# Editing a minibinder against a VOC domain-containing protein

The binder covered a patch of strands and neighbouring loops on its target, a VOC domain-containing protein, where aromatic and aliphatic side chains lay among charged ones. All structures and outcomes here came from prediction, and none was measured.

The target sequence: MTLALRTATTILPVDDPDRARGFYAETLGLPHRGKAEDGSDLFGNADGPMLQLMPVKDGKHSEHTTLSFEVTDIERTVQDMESRGVRFQDYDLPDLKTDHHICSTEAEKCAWFMDTENNILCIHERLGTQAEYQL

The starting design, a helical minibinder of 91 residues: GLVRMNPDGSMSPADLRRLLRLIRALLEIFGPMMPPEERRFLREFERFVERVLRNGGRMSRRERRRMRREYRRFVFLRRDYIRDYLPRPPQ

Computed backbone of the complex, before any changes:
């Protein structure tokens, strides 16, 4: 028997549910899909719920990327998000540097940002098809 | 710039030196959290690239096949660590 998966939802801890709803609904522009019985806000797209904001006082947060969104024009996306107040994280590590918030590798471009609840998120754009990297 | 590999798996000495820096940087930043098998792969790949560089960048057909296979694995391993495992930056 296998998991008969229809959809999956990422659950993020939030300290201030109203502030978090504002960030995801208005700053990021994600479609709000309603609330669960525990008061969690739900967000999704045409394919269904994809994100749930779980109210947790003093919740533990990952020290690493929690969720990454795939986008098609990361440069424009970063500009739009920054103009709306999104705080991008920049890195200047050995051979790992962001330029205008974007880190570029042979496989993809990435940019990292914080929500209002201290969760680390990412947007990424895949570069070409895998076949084009005839490694 | 990005590392360039020709379709036959050959690479210029400049691209090999850049690849070597990328391998070392990945080990430096993420090595402490890597499973032993991944660290072993990266160290063995590092030694392979060093050997190719000592030979002026020249590779046999067998070595070019190994380079293509291991470089592909490296590219995706690096993508995964960068996207998923970056530490919180200092404030």
């Amino acid at each position: 028997m296998t998991l008969a998966l229809r959809t999956a939802t990422t659950i993020l801890p939030v300290d201030d549910p109203d502030r978090a709803r504002g960030f995801y609904a208005e700053t990021l522009g994600l479609p709000h899909r309603g609330k669960a019985e525990d008061g969690s806000d739900l967000f999704g797209n045409a394919d269904g719920p994809m994100l749930q904001l779980m109210p947790v006082k003093d919740g533990k947060h990952s020290e690493h990327t929690t969720l990454s969104f795939e986008v098609t024009d990361i440069e424009r996306t970063v500009q739009d998000m920054e103009s709306r107040g999104v705080r991008f994280q920049d890195y200047d590590l050995p051979d790992l540097k962001t330029d205008h918030h974007i880190c570029s590798t042979e496989a993809e471009k990435c940019a990292w940002f914080m929500d209002t609840e201290n969760n680390i998120l990412c947007i990424h754009e895949r570069l070409g098809t895998q076949a084009e990297y005839q490694l | 710039g990005l590392v360039r590999m020709n379709p036959d798996g050959s690479m210029s000495p400049a691209d090999l030196r850049r690849l070597l820096r990328l391998i070392r940087a990945l080990l430096e930043i993420f090595g402490p959290m890597m499973p032993p098998e991944e660290r072993r792969f990266l160290r063995e790949f590092e030694r392979f690239v060093e050997r190719v560089l000592r030979n002026g960048g020249r590779m046999s057909r067998r070595e070019r096949r190994r380079m293509r296979r291991e470089y592909r694995r490296f590219v995706f391993l690096r993508r995964d660590y960068i996207r998923d495992y970056l530490p919180r930056p200092p404030q």

The binder's third helix ran across the target's Glu108, Trp112 and Tyr91, while its first helix lay beside the target loop holding Pro94 and Asp95. Each variant was built on the best design so far, the incumbent, and compared with it.

## The third helix and its tail

The first variant changed arginine 72 to phenylalanine and arginine 88 to glutamine, and it scored far below the starting design. Binder Arg72 had rested against target Leu135. Binder Arg88 had formed a salt bridge with target Glu63, hydrogen-bonded to Ser62 and Asn118, and lain against Ile120. Neutral glutamine cannot form a salt bridge, but the variant could not be placed reliably, and neither edit could be blamed alone.

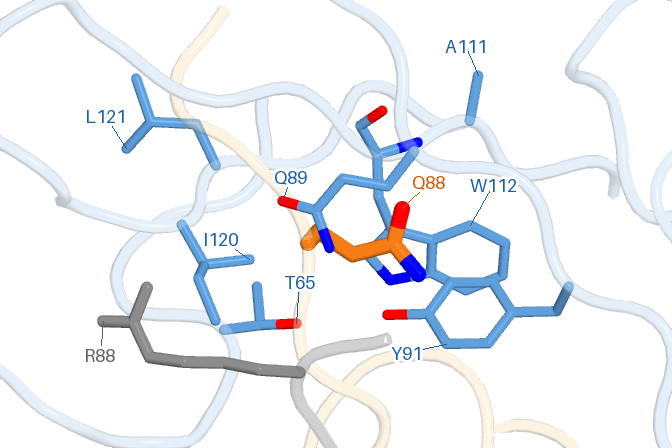
Arginine 88 to glutamine, overlaid on the earlier pose near target Tyr91, Trp112 and Ile120, with the old side chain gray, the new one orange and target residues blue. Each close-up shows one of several predicted models, with close polar atoms joined by dashes; the description keeps to bonds found in a majority of the models.

With proline 32 to aspartate, phenylalanine 76 to glutamate and arginine 79 to alanine, the modelled interaction got stronger. Binder Phe76 had leaned on target Gln130, whereas Glu76 formed a salt bridge with target Arg126. Binder Ala79 kept the arginine's contact with target Glu108 but gave up Ala107, and position 32 had no lasting contact in either form. The new charge pair was a plausible source of the gain, though it was not tested alone. All three edits were carried forward.

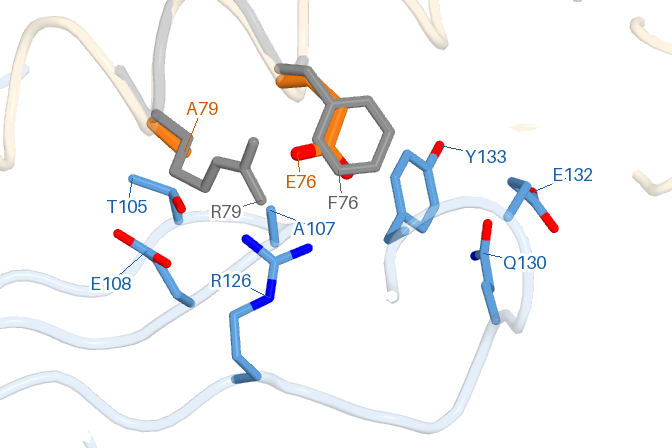
Phenylalanine 76 to glutamate and arginine 79 to alanine, with target Ala107, Glu108, Arg126 and Gln130.

Changing aspartate 84 to asparagine and proline 89 to leucine strengthened the predicted interaction again. Binder position 84 kept its backbone hydrogen bond to target Thr65, while Leu89 only grazed target Leu93, where the proline had rested on Gln89 and Tyr91. Elsewhere, binder Arg83 gained contact with target Cys122 and a hydrogen bond to His124, and Tyr85 settled against target His64, although the first helix lost some packing. The benefit may therefore have been indirect. This variant became the incumbent.

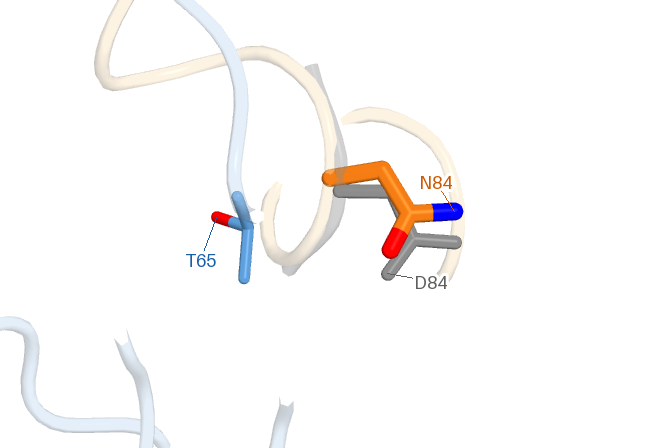
Aspartate 84 to asparagine, beside target Thr65.

## The surface around target Trp112

Leucine 86 to glutamine, on its own, made the modelled interaction much weaker. Binder Leu86 had sat against the rings of target Tyr91 and Trp112. Glutamine kept those contacts and added hydrogen bonds to target Thr65 and Trp112, while binder Arg83 lost its contact with target Cys110 and its bond to His124. An amide pays to shed its water on a greasy surface, and the added bonds apparently did not cover that cost.

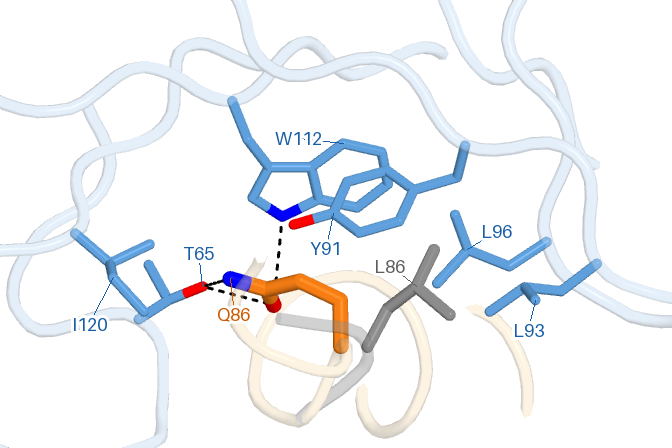
Leucine 86 to glutamine, among target Thr65, Tyr91, Leu96 and Trp112.

Arginine 83 to valine also scored far below the incumbent. Binder Arg83 had stretched along target Cys110, Cys122 and His124 and formed a salt bridge with Glu108. Valine retained only the backbone hydrogen bonds to target Thr65 and Trp112, and the bridge from binder Glu76 to target Arg126 went too. A short, neutral side chain presumably lacked both the reach and the charge for this site.

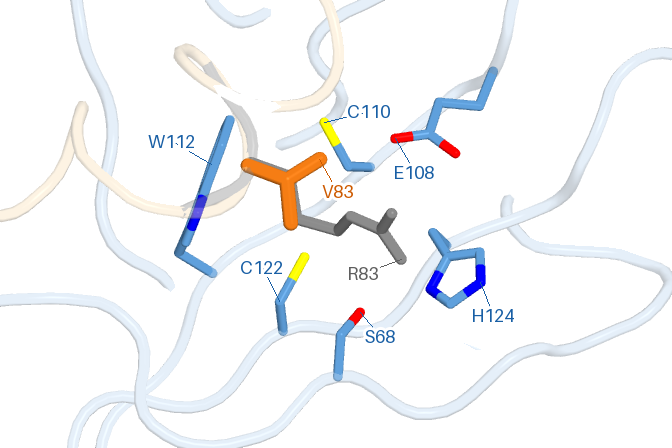
Arginine 83 to valine, with target Glu108, Cys110, Cys122 and His124.

A variant combining arginine 78 to phenylalanine, leucine 86 to methionine and proline 87 to alanine had a far weaker predicted interaction. Binder Arg78 had bonded to the backbone of target Asp95 and paired with Glu106, Leu86 had covered target Tyr91 and Trp112, and Pro87 had lain on target Trp112 and Ile120. Phenylalanine cannot replace an arginine's polar bonds, but no trustworthy pose emerged to show which change mattered.

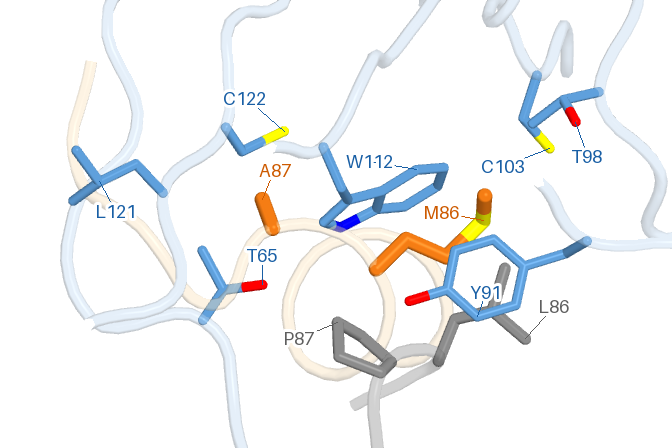
Leucine 86 to methionine and proline 87 to alanine, overlaid on the earlier pose near target Thr65, Tyr91 and Trp112.

Leucine 22 to glutamate, together with arginine 83 to alanine, landed far below the incumbent, with its position on the target uncertain. Binder Leu22 had touched target Asp95, so a glutamate there risked repulsion. Alanine removed the long, charged side chain at binder position 83, as valine had. Either change could have done harm.

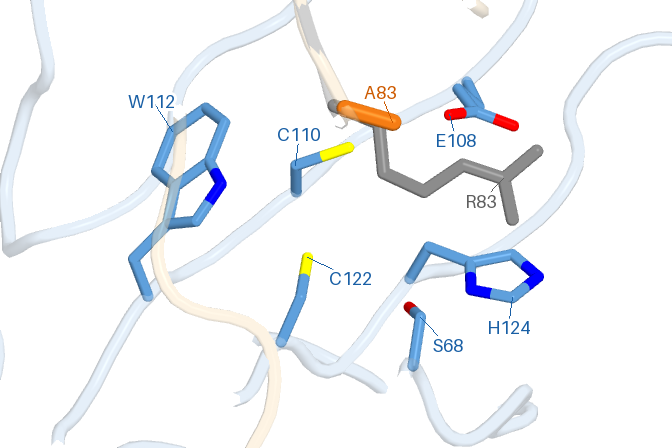
Arginine 83 to alanine, overlaid on the earlier pose near target Glu108, Cys110 and His124.

## The flanks and the binder's end

The single edit valine 75 to tyrosine greatly weakened the modelled interaction. Binder Val75 had touched target Glu106, and the tyrosine reached Leu135 as well. However, binder Leu2 came away from target Thr105, Ala79 left target Glu108, and Glu76 lost its salt bridge to target Arg126. The large ring may have pushed this stretch of helix out of position.

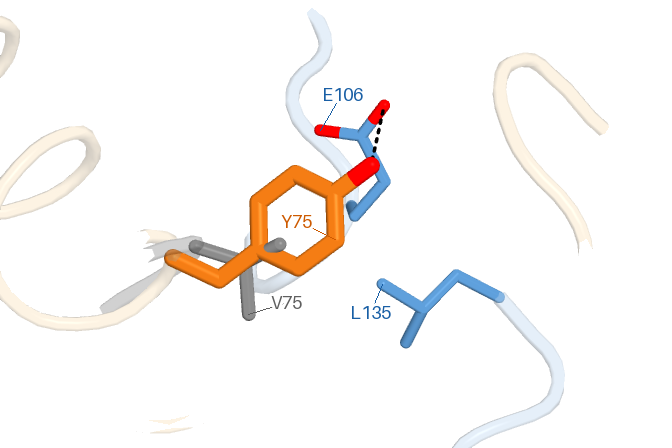
Valine 75 to tyrosine, with target Glu106 and Leu135.

Alanine 79 to arginine, proline 87 to tyrosine and glutamine 91 to phenylalanine together scored far below the incumbent. Binder Ala79 had touched target Glu108, Pro87 had rested on target Trp112 and Ile120, and Gln91 had met target Tyr91. Every replacement was larger, so crowding was possible, but the predicted pose was too uncertain to confirm it.

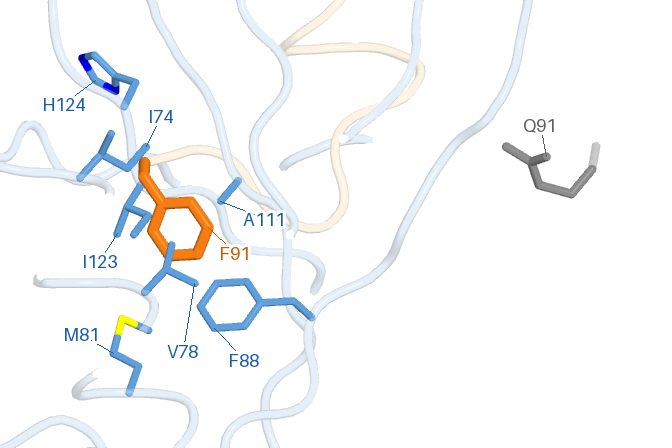
Glutamine 91 to phenylalanine, overlaid on the earlier pose near target Phe88, Ala111 and Ile123.

The modelled interaction got weaker with leucine 22 to isoleucine and glutamate 76 to aspartate. Binder Ile22 still lay against target Asp95, but Asp76 made no lasting contact, and binder Arg83 lost its packing against target Glu108. Aspartate is one carbon shorter than glutamate and probably could not reach target Arg126, although the paired edit left the cause unproven.

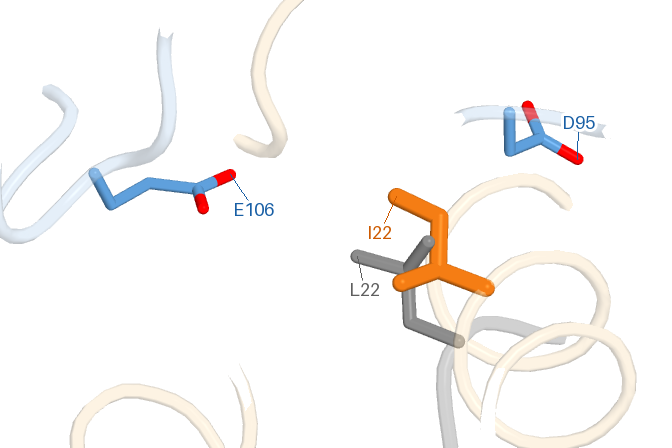
Leucine 22 to isoleucine, with target Asp95 and Glu106.

A variant carrying arginine 21 to tyrosine, isoleucine 82 to leucine and arginine 88 to lysine scored below the incumbent. Binder Tyr21 merely leaned on target Asp95, where the arginine had made a salt bridge. Binder Leu82 kept target Leu96 but lost Trp112, showing that isomers can fit differently. Binder Lys88 stayed against target Glu63 and His64 and added a backbone hydrogen bond to Glu63. The losses at positions 21 and 82 were both plausible causes.

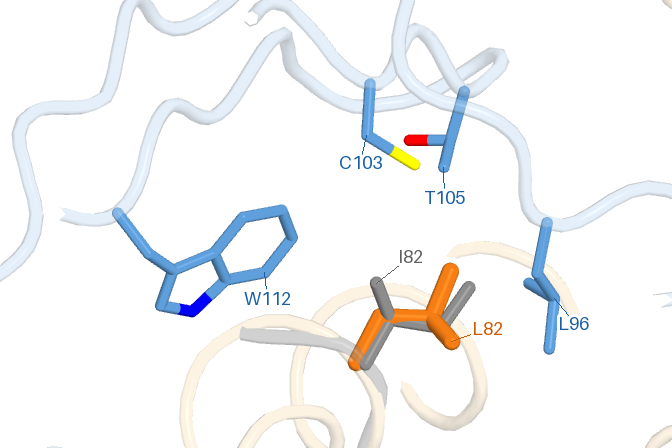
Isoleucine 82 to leucine, with target Leu96, Cys103 and Trp112.

Proline 36 to glutamate left the predicted interaction essentially unchanged. This position, in the binder's second helix, had no persistent contact with the target before or after. The edit was not kept.

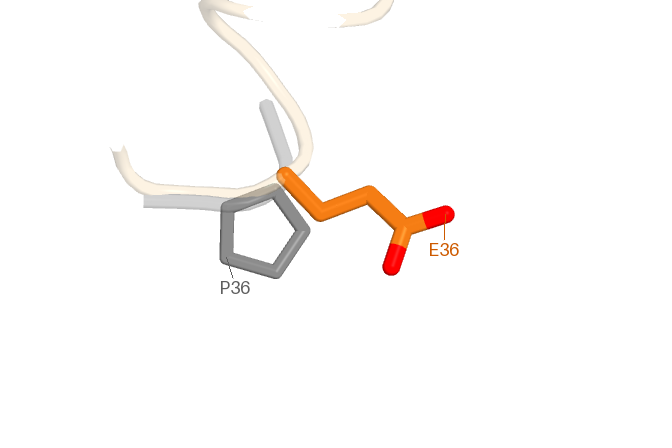
Proline 36 to glutamate, with no target residue near enough to be drawn.

After tyrosine 71 to lysine, proline 87 to leucine and glutamine 91 to serine, the modelled interaction was much weaker. Binder Tyr71 had only brushed target Glu106, and Gln91 had touched target Tyr91. Binder Pro87 was again removed from its seat on target Trp112 and Ile120. That made it a suspect, but the variant had no dependable pose from which to judge.

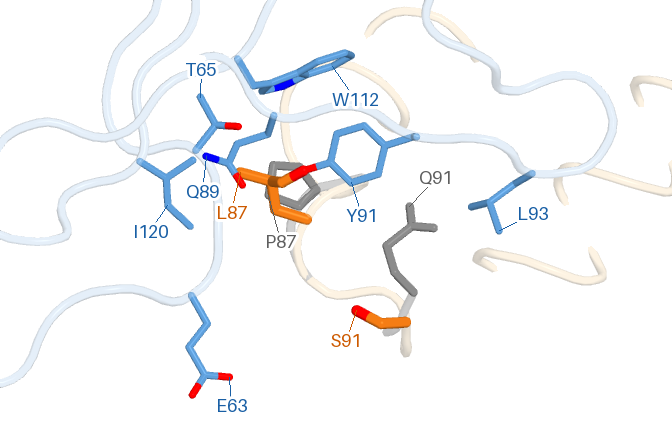
Proline 87 to leucine and glutamine 91 to serine, with target Tyr91, Trp112 and Ile120.

## The strand face and the Pro94 loop

Arginine 83 to lysine scored below the incumbent, though by less than valine had. Binder Lys83 preserved the backbone bonds, the packing along the target strands and the salt bridge to target Glu108, but missed the hydrogen bond to His124. Length and positive charge thus seemed to supply much of what this site needed, with arginine's broader guanidinium group adding something more.

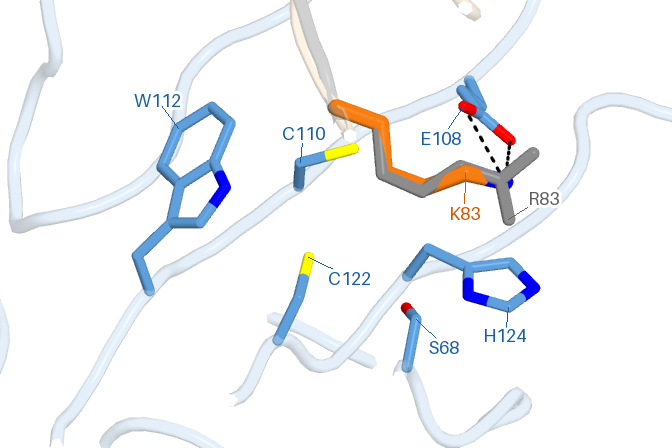
Arginine 83 to lysine, with target Glu108, Cys110, Cys122 and His124.

With isoleucine 29 to tyrosine, the modelled interaction got stronger. Binder Ile29 had hardly reached target Leu96, whereas the tyrosine lay against it and hydrogen-bonded to the backbone of target Pro94. Binder Phe30 also gained contact with target Leu96, and Arg21 with Asp95. A ring tipped with a hydroxyl seemed well suited to a loop offering both a greasy side chain and exposed backbone. Binder Arg83 lost its bond to target His124, so that bond was evidently dispensable here. This variant became the incumbent.

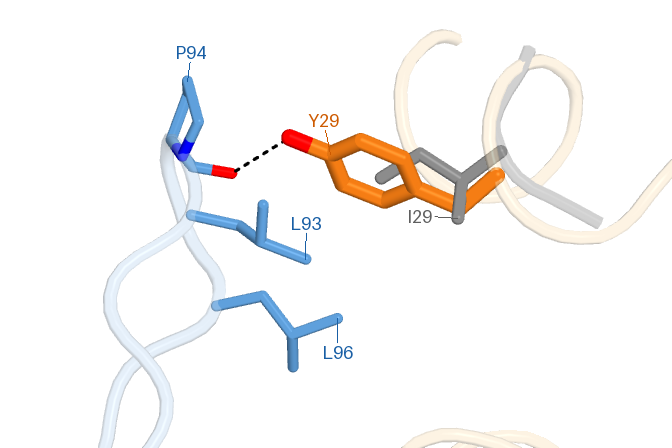
Isoleucine 29 to tyrosine, with target Leu93, Pro94 and Leu96.

Arginine 78 to tyrosine, alanine 79 to glutamine and leucine 86 to valine gave a far weaker predicted interaction and a different pose. Binder Tyr78 touched target Leu93 and bonded to Asp95, but the salt bridge to Glu106 was gone. Binder Gln79 lost target Glu108, and the shorter Val86 kept target Tyr91 and Trp112 but lost Leu96. With the whole binder shifted, no one edit could be held responsible.

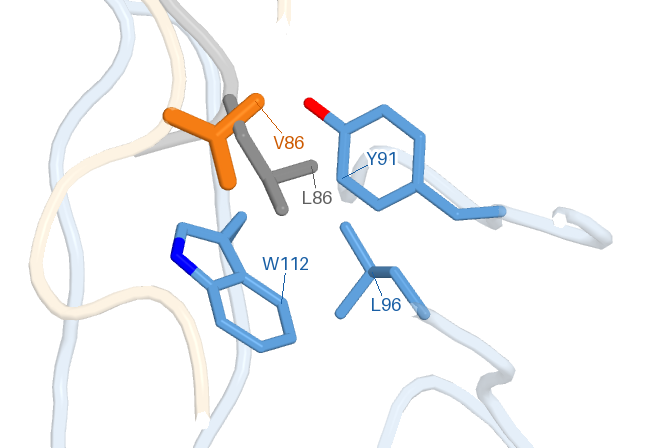
Leucine 86 to valine, with the old binder overlaid on the new pose beside target Tyr91, Leu96 and Trp112.

A variant with glutamate 76 to proline and proline 87 to methionine scored below the incumbent. Binder Met87 spread beyond target Trp112 and Ile120 onto Gln89, Tyr91 and Met114. Binder Pro76 touched target Tyr133 but gave up the glutamate's hydrogen bond to it and the salt bridge to Arg126. Binder Leu22 and Arg78 also lost contacts with target Asp95. Proline tends to disturb a helix, so its cost may have masked any benefit from the methionine.

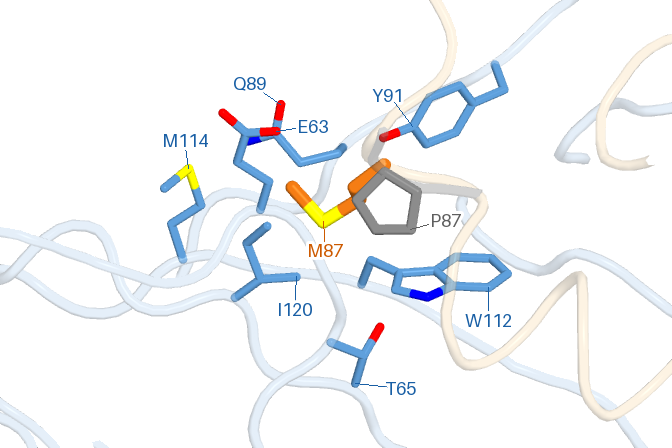
Proline 87 to methionine, with target Gln89, Tyr91, Trp112, Met114 and Ile120.

## The interface as a whole

The best design was the variant that introduced Tyr29, and it also carried Asp32, Glu76, Ala79, Asn84 and Leu89. It scored far above the starting design, and its interface was predicted with confidence.

Its sequence: GLVRMNPDGSMSPADLRRLLRLIRALLEYFGDMMPPEERRFLREFERFVERVLRNGGRMSRRERRRMRREYRRFVELRADYIRNYLPRLPQ

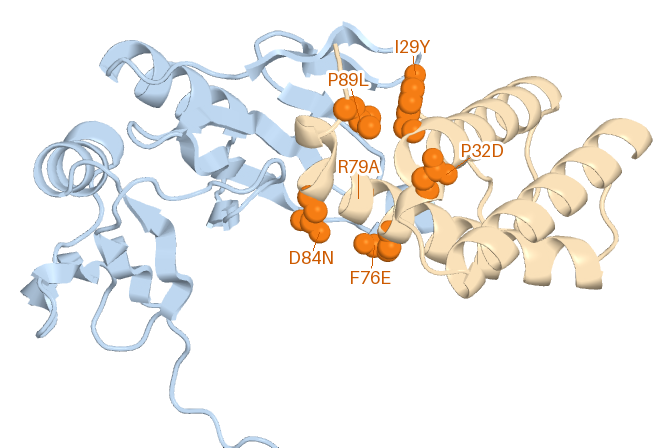
The final complex, with the target pale blue, the binder pale orange and side chains that differ from the start as orange spheres.

The predictions favored a binder that covered the target's hydrophobic patch and matched the charges around it. Single edits gave the clearest evidence. Binder position 83 wanted a long, positive side chain reaching target Glu108, with arginine preferred to lysine. Position 86 favored leucine over polar glutamine against target Tyr91 and Trp112. Position 29 favored tyrosine, which served both target Leu96 and the Pro94 backbone, and position 75 favored compact valine over tyrosine.

Combined edits gave more tentative support to binder Glu76 facing target Arg126, Arg21 and Arg78 beside target Asp95 and Glu106, Ile82 on target Leu96 and Trp112, and Pro87 on target Trp112 and Ile120. The predictions argued against shortening the side chains that formed salt bridges, placing a polar group on the aromatic patch, or adding bulk beside target Glu106. New contacts were of little value when established ones were lost with them.